The target is a globin domain-containing protein from Campylobacterales.

Target sequence: MNEETKAIIKSTAPIIKEHGEAITTAMYKRMFEKYPEAKELFKNAEPDQYKKLANMVYAYAANIDNLDALQSGIDKVAHIHVNVNILPEHYPWVGESLIGAIKEVLGEAATPEILNAWEEAYDFLAKVFIAREEEIYAEQ

Starting nanobody, numbered sequentially along the chain: QLQLQESGPGLVKPSETLSLTCTVSGGSIESVFYYWGWIRQPPGKGLEWIGHIHLNRPPNYNPSLENRVTISVDTSKNQFSLKLSSVTAADTAVYYCARGRIEPGGGSALTVRGQGTLVTVSS

Modelled complex:
Amino acid sequence: MNEETKAIIKSTAPIIKEHGEAITTAMYKRMFEKYPEAKELFKNAEPDQYKKLANMVYAYAANIDNLDALQSGIDKVAHIHVNVNILPEHYPWVGESLIGAIKEVLGEAATPEILNAWEEAYDFLAKVFIAREEEIYAEQ
Amino acid sequence: QLQLQESGPGLVKPSETLSLTCTVSGGSIESVFYYWGWIRQPPGKGLEWIGHIHLNRPPNYNPSLENRVTISVDTSKNQFSLKLSSVTAADTAVYYCARGRIEPGGGSALTVRGQGTLVTVSS
């Protein structure tokens, strides 16, 4: 991921996090309407699980230069994902819903440049989780 | 700005292997958001889905072709490829590489395509 994209992520992460509850609410509404199968993956989730997922994506994106520091959290989440049968095809469901929610909530402030940067950051992060989850699946 | 460019021989002899490469520019083949695949159109017939691949996971193939088809990815070149073995005249078609976005219900629509390349199977 290039330095321009990282700079956009770092500069926009605070305002996206500031609107985090609105974005999170819009994200889950969009995801469950477009991908009803996703509801099954969250059927046993704790009351605040929806906020935890979105906030974790924001935190990891904001620290994209230093993901080594977040490795224990990545490992915990990857194990949870394997336990609930998360697969690589599920990641674009979340990614598309998140980017759409950012666009919806921020309106004109979410320029195409900003939206593309966050899609690229999500894509990078998703690949990190997919790789770890594939290792865990192979150990089963 | 996404561009898909097919390359490979336009003439293949019967019983040999048809081999095509798709070069992707304006996007990454490693994106979690997209499937990459091949479709073909035999003369006078409709489009036939050959198969697709997501990331570097095992491909999904058309059951009618699965014994003869291999789709693979070369991430270092941002390319994916098609090999179709044991070809006959029935495999003469325009071949397209394509990209599809993940859609509800396991989305199989490969909706963004290259220009296509005619492959003729002939002695």

All structures and binding outcomes described here are computed predictions, not measurements.

The first variant carries His54Tyr, in the binder's CDR2, and its predicted binding improves. The histidine rests against target Pro88 alone. Tyrosine keeps that contact, extends over Glu89 and Pro92, and hydrogen bonds to the Pro88 backbone. Nearby, binder Arg57 gains contact with target Glu89, while binder Phe33 leaves target Pro92. The larger ring probably covers this proline-bearing helix better, and the variant becomes the parent sequence.

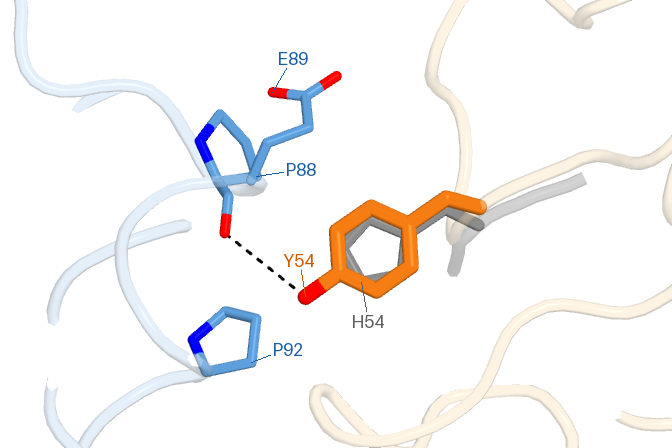
His54Tyr beside target Pro88, Glu89 and Pro92, with the old side chain gray, the new one orange and target residues blue. Here and below, any dashes link polar atoms that lie close in one sampled model; the description keeps to bonds found in a majority of the models.

The Arg57Phe variant, also in CDR2, is predicted to be a far worse binder than the parent sequence. Arginine lies against target Pro88 and Glu89 and forms a salt bridge with the latter. Phenylalanine keeps Pro88 but trades Glu89 for Ile130 and Glu134. New contacts elsewhere, including those from CDR1 to target Lys127, apparently cannot make up for the lost charge pair. Arg57 stays.

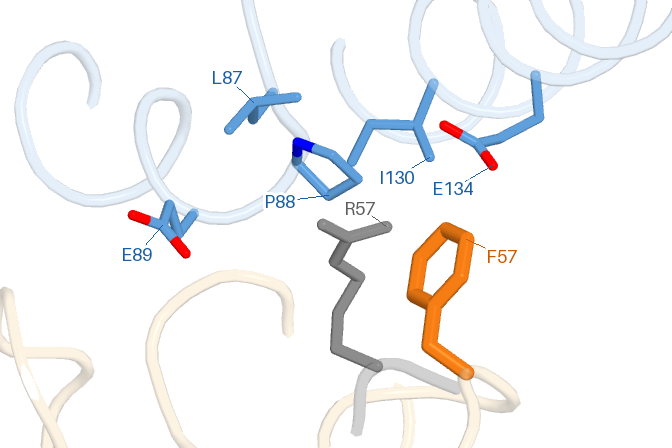
Arg57Phe with target Pro88, Glu89, Ile130 and Glu134.

Think of Glu30Asp + Phe33Trp, both in CDR1, as an upgrade to predicted binding. Binder Glu30 only grazes target Asp123 and Lys127, whereas the shorter aspartate makes a salt bridge and a backbone hydrogen bond with Lys127. Tryptophan retains phenylalanine's contacts with target Gly95, Glu96, Glu119 and Tyr122, gives up Asp123, and hydrogen bonds to the Glu119 backbone, which a phenyl ring cannot do. Either mutation could account for the gain, and both enter the parent sequence.

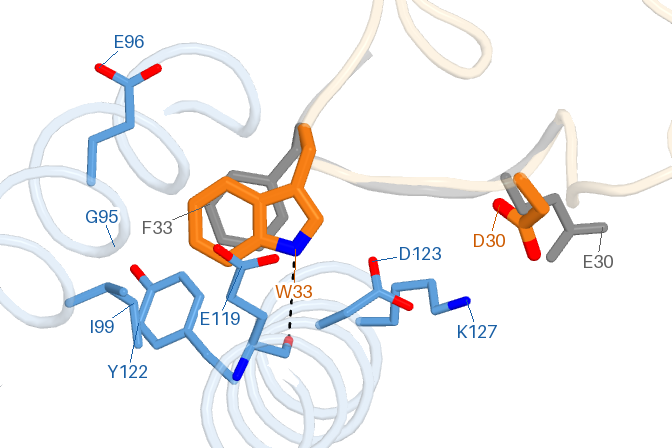
Glu30Asp + Phe33Trp with target Gly95, Glu119, Tyr122 and Lys127.

With Glu103Leu, in CDR3, the binder is expected to hold the target about as firmly. Both side chains merely brush target Tyr35. Exchanging a charge for a hydrocarbon probably matters little because this position is hardly engaged. The parent sequence keeps its glutamate.

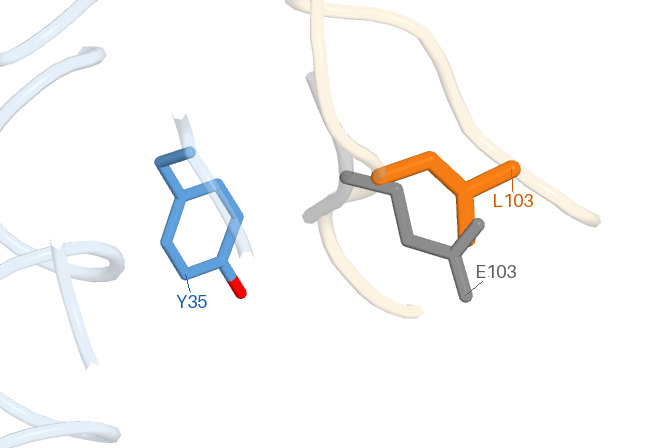
Glu103Leu near target Tyr35.

Next comes Arg57His, and modelled binding worsens sharply. Histidine still touches target Pro88 and finds a hydrogen bond to Glu134, but the packing and salt bridge with Glu89 disappear. Being shorter and mostly uncharged at neutral pH, it seems a poor substitute for arginine beside this acidic residue. The mutation is dropped.

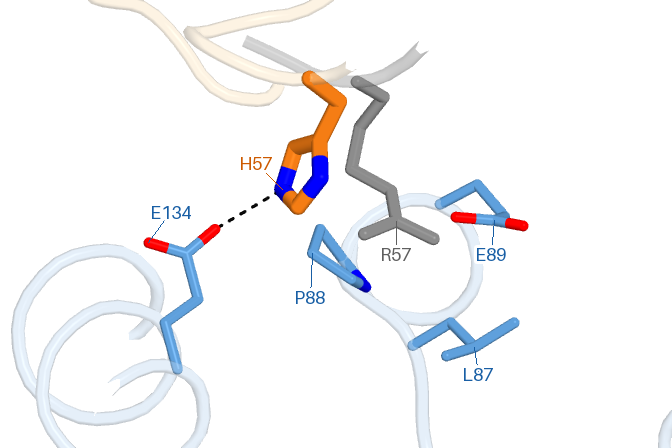
Arg57His with target Pro88, Glu89 and Glu134.

Against this target, the CDR3 variant Ile102Pro is computed to be a better binder than the parent sequence. Isoleucine contacts only target Pro92. Proline nestles against target Tyr35, Pro92 and Trp93, and its backbone hydrogen bonds to that tyrosine. Binder Gly105 also gains a backbone hydrogen bond to target Glu37, and binder Val32 reaches target Lys127, although binder Trp33 loses target Glu96. Proline restricts backbone rotation, so it may set the loop in a shape that suits this surface. It is carried forward.

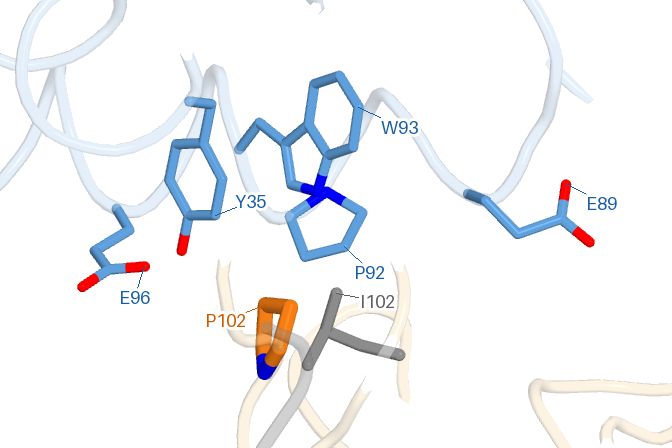
Ile102Pro among target Tyr35, Pro92 and Trp93.

Think of Gly105Asp, further along CDR3, as a downgrade to predicted binding. Glycine's backbone hydrogen bond to target Glu37 is lost, and aspartate finds no lasting partner. Binder Pro102 slips from target Trp93 and binder Val32 from target Lys127, though binder Trp33 regains target Glu96. Repulsion between the new carboxylate and Glu37 is a plausible cause, as is the loss of glycine's backbone freedom. Gly105 remains.

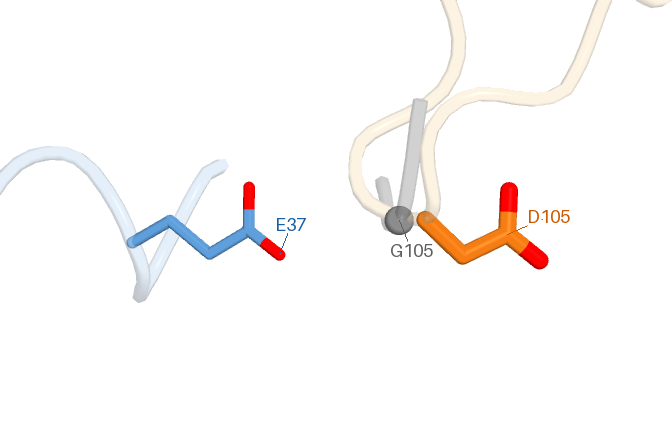
Gly105Asp near target Glu37.

With Tyr35Pro in its own CDR1, the binder is predicted to hold the target much less firmly. The tyrosine scarcely reaches target Glu89 and proline makes no stable contact, so the direct change explains little. However, binder Tyr54 loses its packing against target Pro88 and Pro92. Proline lacks a backbone amide hydrogen and may distort the strand that supports the binding loops. The parent sequence is unchanged.

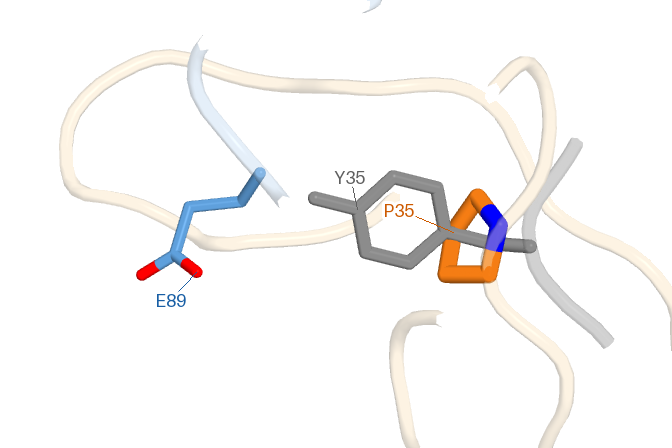
The binder's Tyr35Pro near target Glu89.

When the mutation is Tyr54Glu, computed binding worsens greatly. Tyrosine spreads across target Pro88, Glu89 and Pro92, but the glutamate variant cannot be placed reliably on the target, so its contacts are unknown. A reasonable inference is that removing the ring and bringing a negative charge near Glu89 are both unfavorable. Tyr54 is retained.

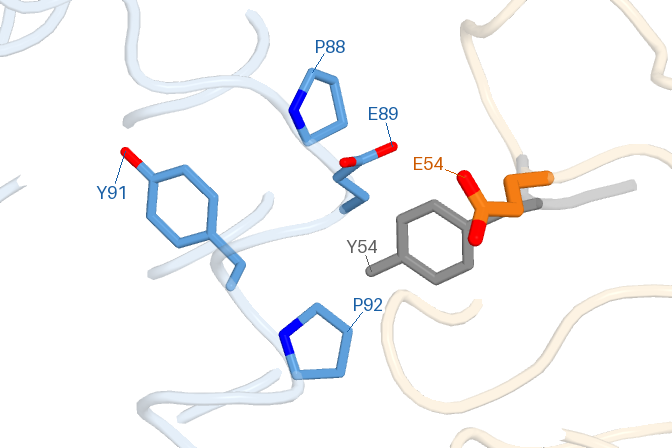
Tyr54Glu with target Pro88, Glu89, Tyr91 and Pro92.

The Arg57Trp variant is modelled as a much weaker binder than the parent sequence. Tryptophan lies against target Pro88, Glu134 and Tyr137 but abandons Glu89. Binder Trp33 also loses its hydrogen bond to target Glu119, and binder Pro102 its contact with target Trp93. As with phenylalanine and histidine, an aromatic surface does not seem to replace the salt bridge, and arginine stays.

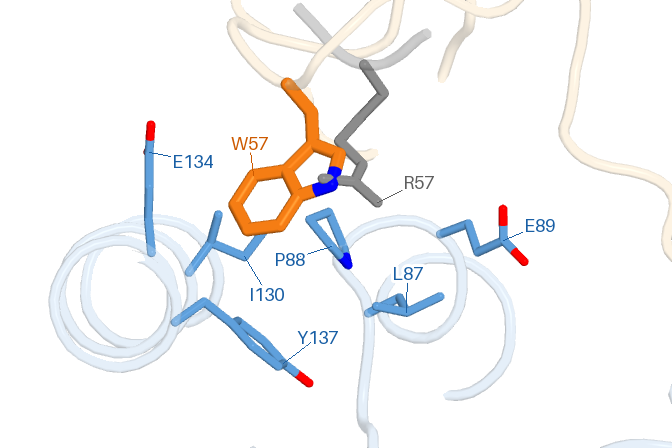
Arg57Trp with target Pro88, Glu89, Glu134 and Tyr137.

Tyr54His + Pro102Ile, which restores two starting residues, amounts to a large downgrade in predicted binding. Each restored side chain touches only target Pro92. Position 54 gives up target Pro88 and Glu89, position 102 gives up target Tyr35 and Trp93, and binder Gly105 no longer bonds to target Glu37. A salt bridge from binder Arg101 to target Glu119 returns without rescuing the variant. The result agrees with the earlier separate gains from tyrosine and proline, and both are kept.

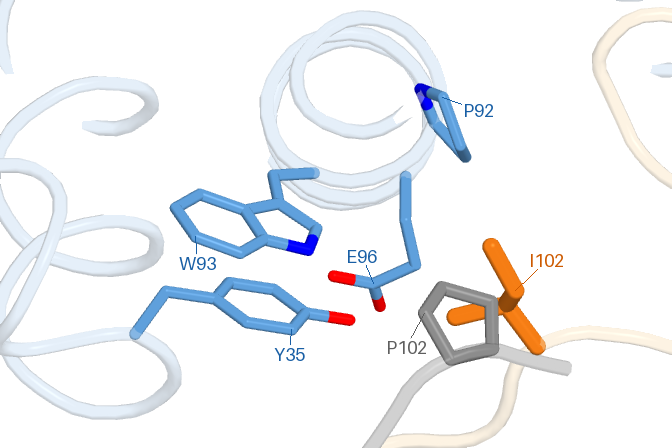
Pro102Ile with target Tyr35, Pro92, Trp93 and Glu96.

With Val32His, in CDR1, the binder's expected hold on the target is far looser. Valine fits among target Tyr122, Asp123, Ala126 and Lys127 while its backbone hydrogen bonds to Asp123. The histidine variant yields no trustworthy binding geometry. With the backbone so close to the target helix, there may be little room for a larger, polar ring. The variant is set aside.

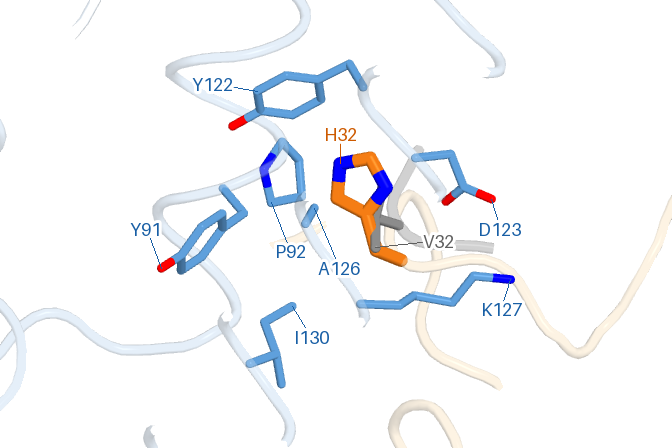
Val32His with target Tyr122, Asp123, Ala126 and Lys127.

For Arg57Gly + Glu103Val, predicted binding worsens. Glycine has no side chain to meet target Pro88 or pair with Glu89, while valine, like the glutamate before it, only skims target Tyr35. Losing arginine is the likelier cause, given that position 103 tolerates leucine, but this variant does not separate the two mutations. Neither is adopted.

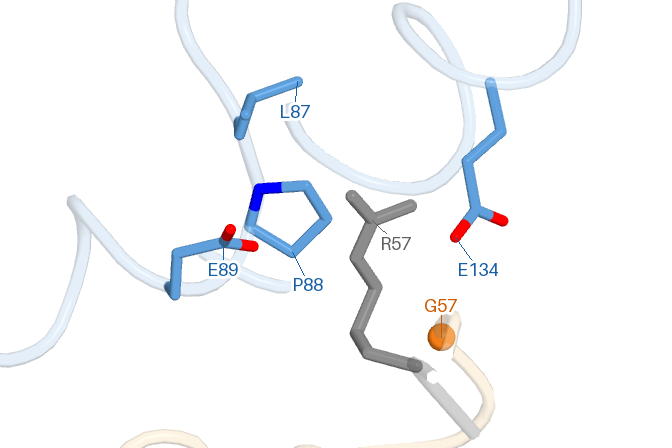
Arg57Gly with target Leu87, Pro88, Glu89 and Glu134.

The Tyr54Phe variant is predicted to be about as good a binder as the parent sequence. Removing the hydroxyl eliminates the hydrogen bond to the backbone of target Pro88, yet the ring still covers Pro88, Glu89 and Pro92. Contacts from binder Val32 to target Lys127 and from binder Pro102 to target Trp93 also lapse at no evident cost. This suggests that the six-membered ring supplies most of tyrosine's benefit. The parent sequence keeps Tyr54.

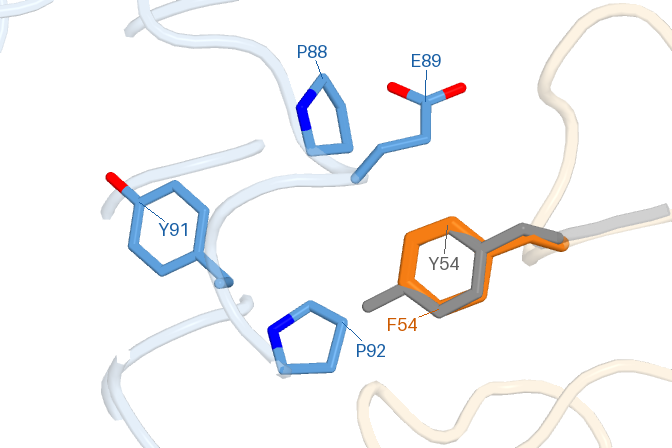
Tyr54Phe beside target Pro88, Glu89 and Pro92.

Think of Val32Phe as a severe downgrade to modelled binding. Valine's close fit against target Tyr122, Asp123, Ala126 and Lys127 gives way to a complex too uncertain to interpret. Phenylalanine is hydrophobic yet fares badly, as histidine does, which points to size or shape more than polarity. Val32 stays.

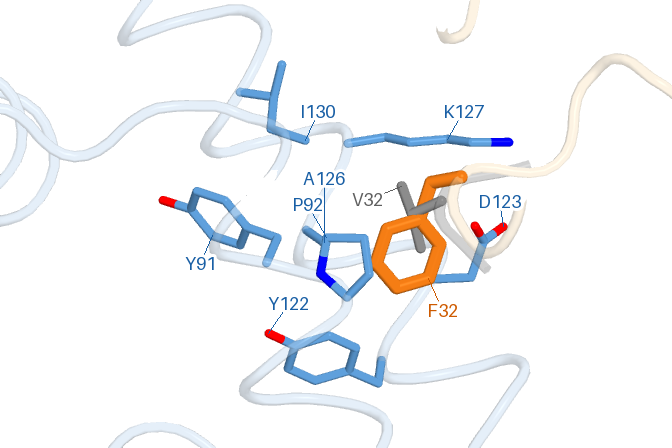
Val32Phe with target Tyr122, Asp123, Ala126 and Lys127.

With Val32Leu + Tyr35Phe, the binder is computed to grip the target much less firmly. Leucine keeps the backbone hydrogen bond to target Asp123 and reaches Tyr91 and Pro92, but loses Lys127. Binder Phe35 now leans on target Glu89, while binder Arg57 stops packing there and binder Trp33 loses its hydrogen bond to target Glu119. The new contacts may come at the expense of more valuable ones, although neither mutation can be blamed alone. Both are discarded.

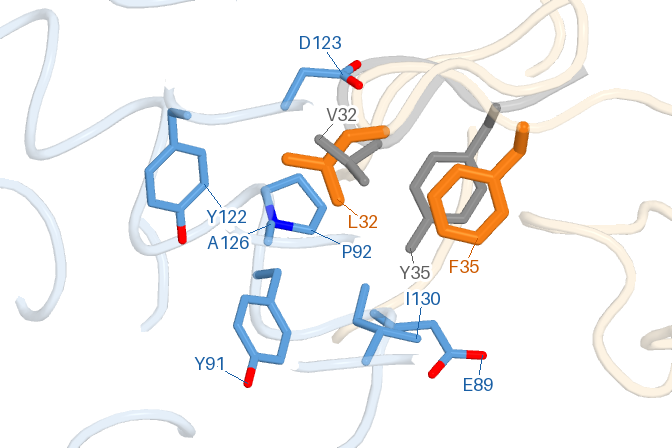
Val32Leu + Tyr35Phe with target Glu89, Tyr91, Pro92 and Asp123.

The next pair is Leu55Ile + Gly105Ala, in CDR2 and CDR3, and predicted binding falls steeply. Leucine has only glancing contact with target Pro88 and Ile130, whereas isoleucine meets Lys127. Alanine preserves the backbone hydrogen bond to target Glu37. Elsewhere, binder Trp33 and Asn56 gain packing while binder Val32 and Pro102 lose some. These contacts do not explain so large a loss, though strain in either loop might. The parent sequence stands.

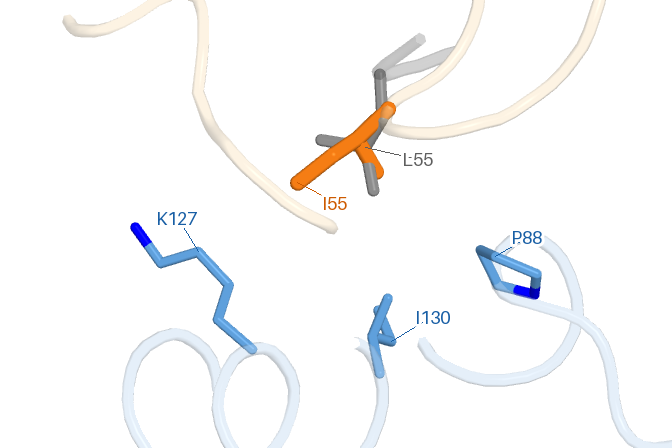
Leu55Ile with target Pro88, Lys127 and Ile130.

The Asp30Phe + Val32Tyr variant is expected to bind far more weakly than the parent sequence. In the parent, Asp30 pairs with target Lys127 and Val32 sits against the same helix, but with both replaced no dependable pose emerges. Phenylalanine cannot form the salt bridge, and tyrosine adds bulk where other rings fare poorly, so either could contribute. Neither is carried forward.

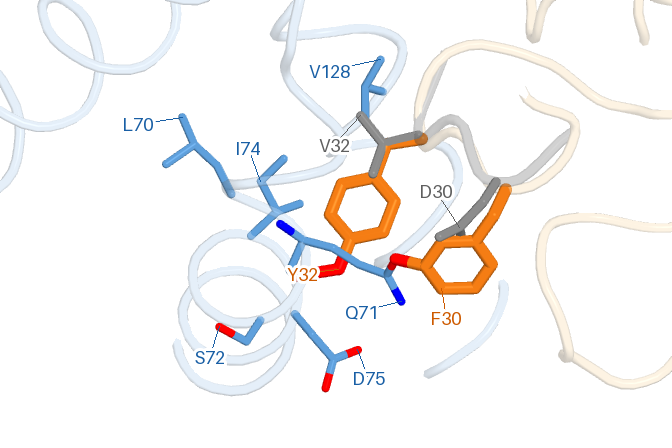
Asp30Phe + Val32Tyr, with the old binder laid onto the new pose, near target Leu70, Gln71, Ile74, Asp75 and Val128.

The best design overall is Glu30Asp + Phe33Trp + His54Tyr + Ile102Pro. It is predicted to bind far better than the starting nanobody, and its interface is modelled with confidence.

Final sequence: QLQLQESGPGLVKPSETLSLTCTVSGGSIDSVWYYWGWIRQPPGKGLEWIGHIYLNRPPNYNPSLENRVTISVDTSKNQFSLKLSSVTAADTAVYYCARGRPEPGGGSALTVRGQGTLVTVSS

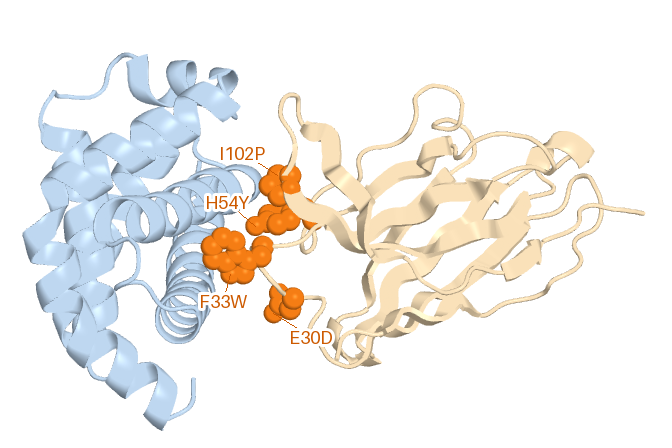
The whole final complex, with the target pale blue, the binder pale orange and the side chains that differ from the start as orange spheres.

For this target, the predictions favor a binder that uses all three loops. In CDR1, they favor a compact valine at 32 against the target helix around Asp123 and Ala126, along with the pairing of aspartate at 30 for target Lys127 and tryptophan at 33 among target Gly95, Ile99, Glu119 and Tyr122. In CDR2, they favor tyrosine or phenylalanine at 54 over target Pro88 and Pro92, and a long, positively charged arginine at 57 for target Glu89. In CDR3, they favor proline at 102 against target Tyr35, Pro92 and Trp93, with glycine at 105 beside target Glu37, while binder position 103 appears more permissive.

They disfavor larger side chains at binder position 32, acids at 54 or 105, proline at 35, and trading the Arg57 salt bridge for aromatic packing. Extra contacts alone are a poor guide, since several variants add them and still lose predicted binding.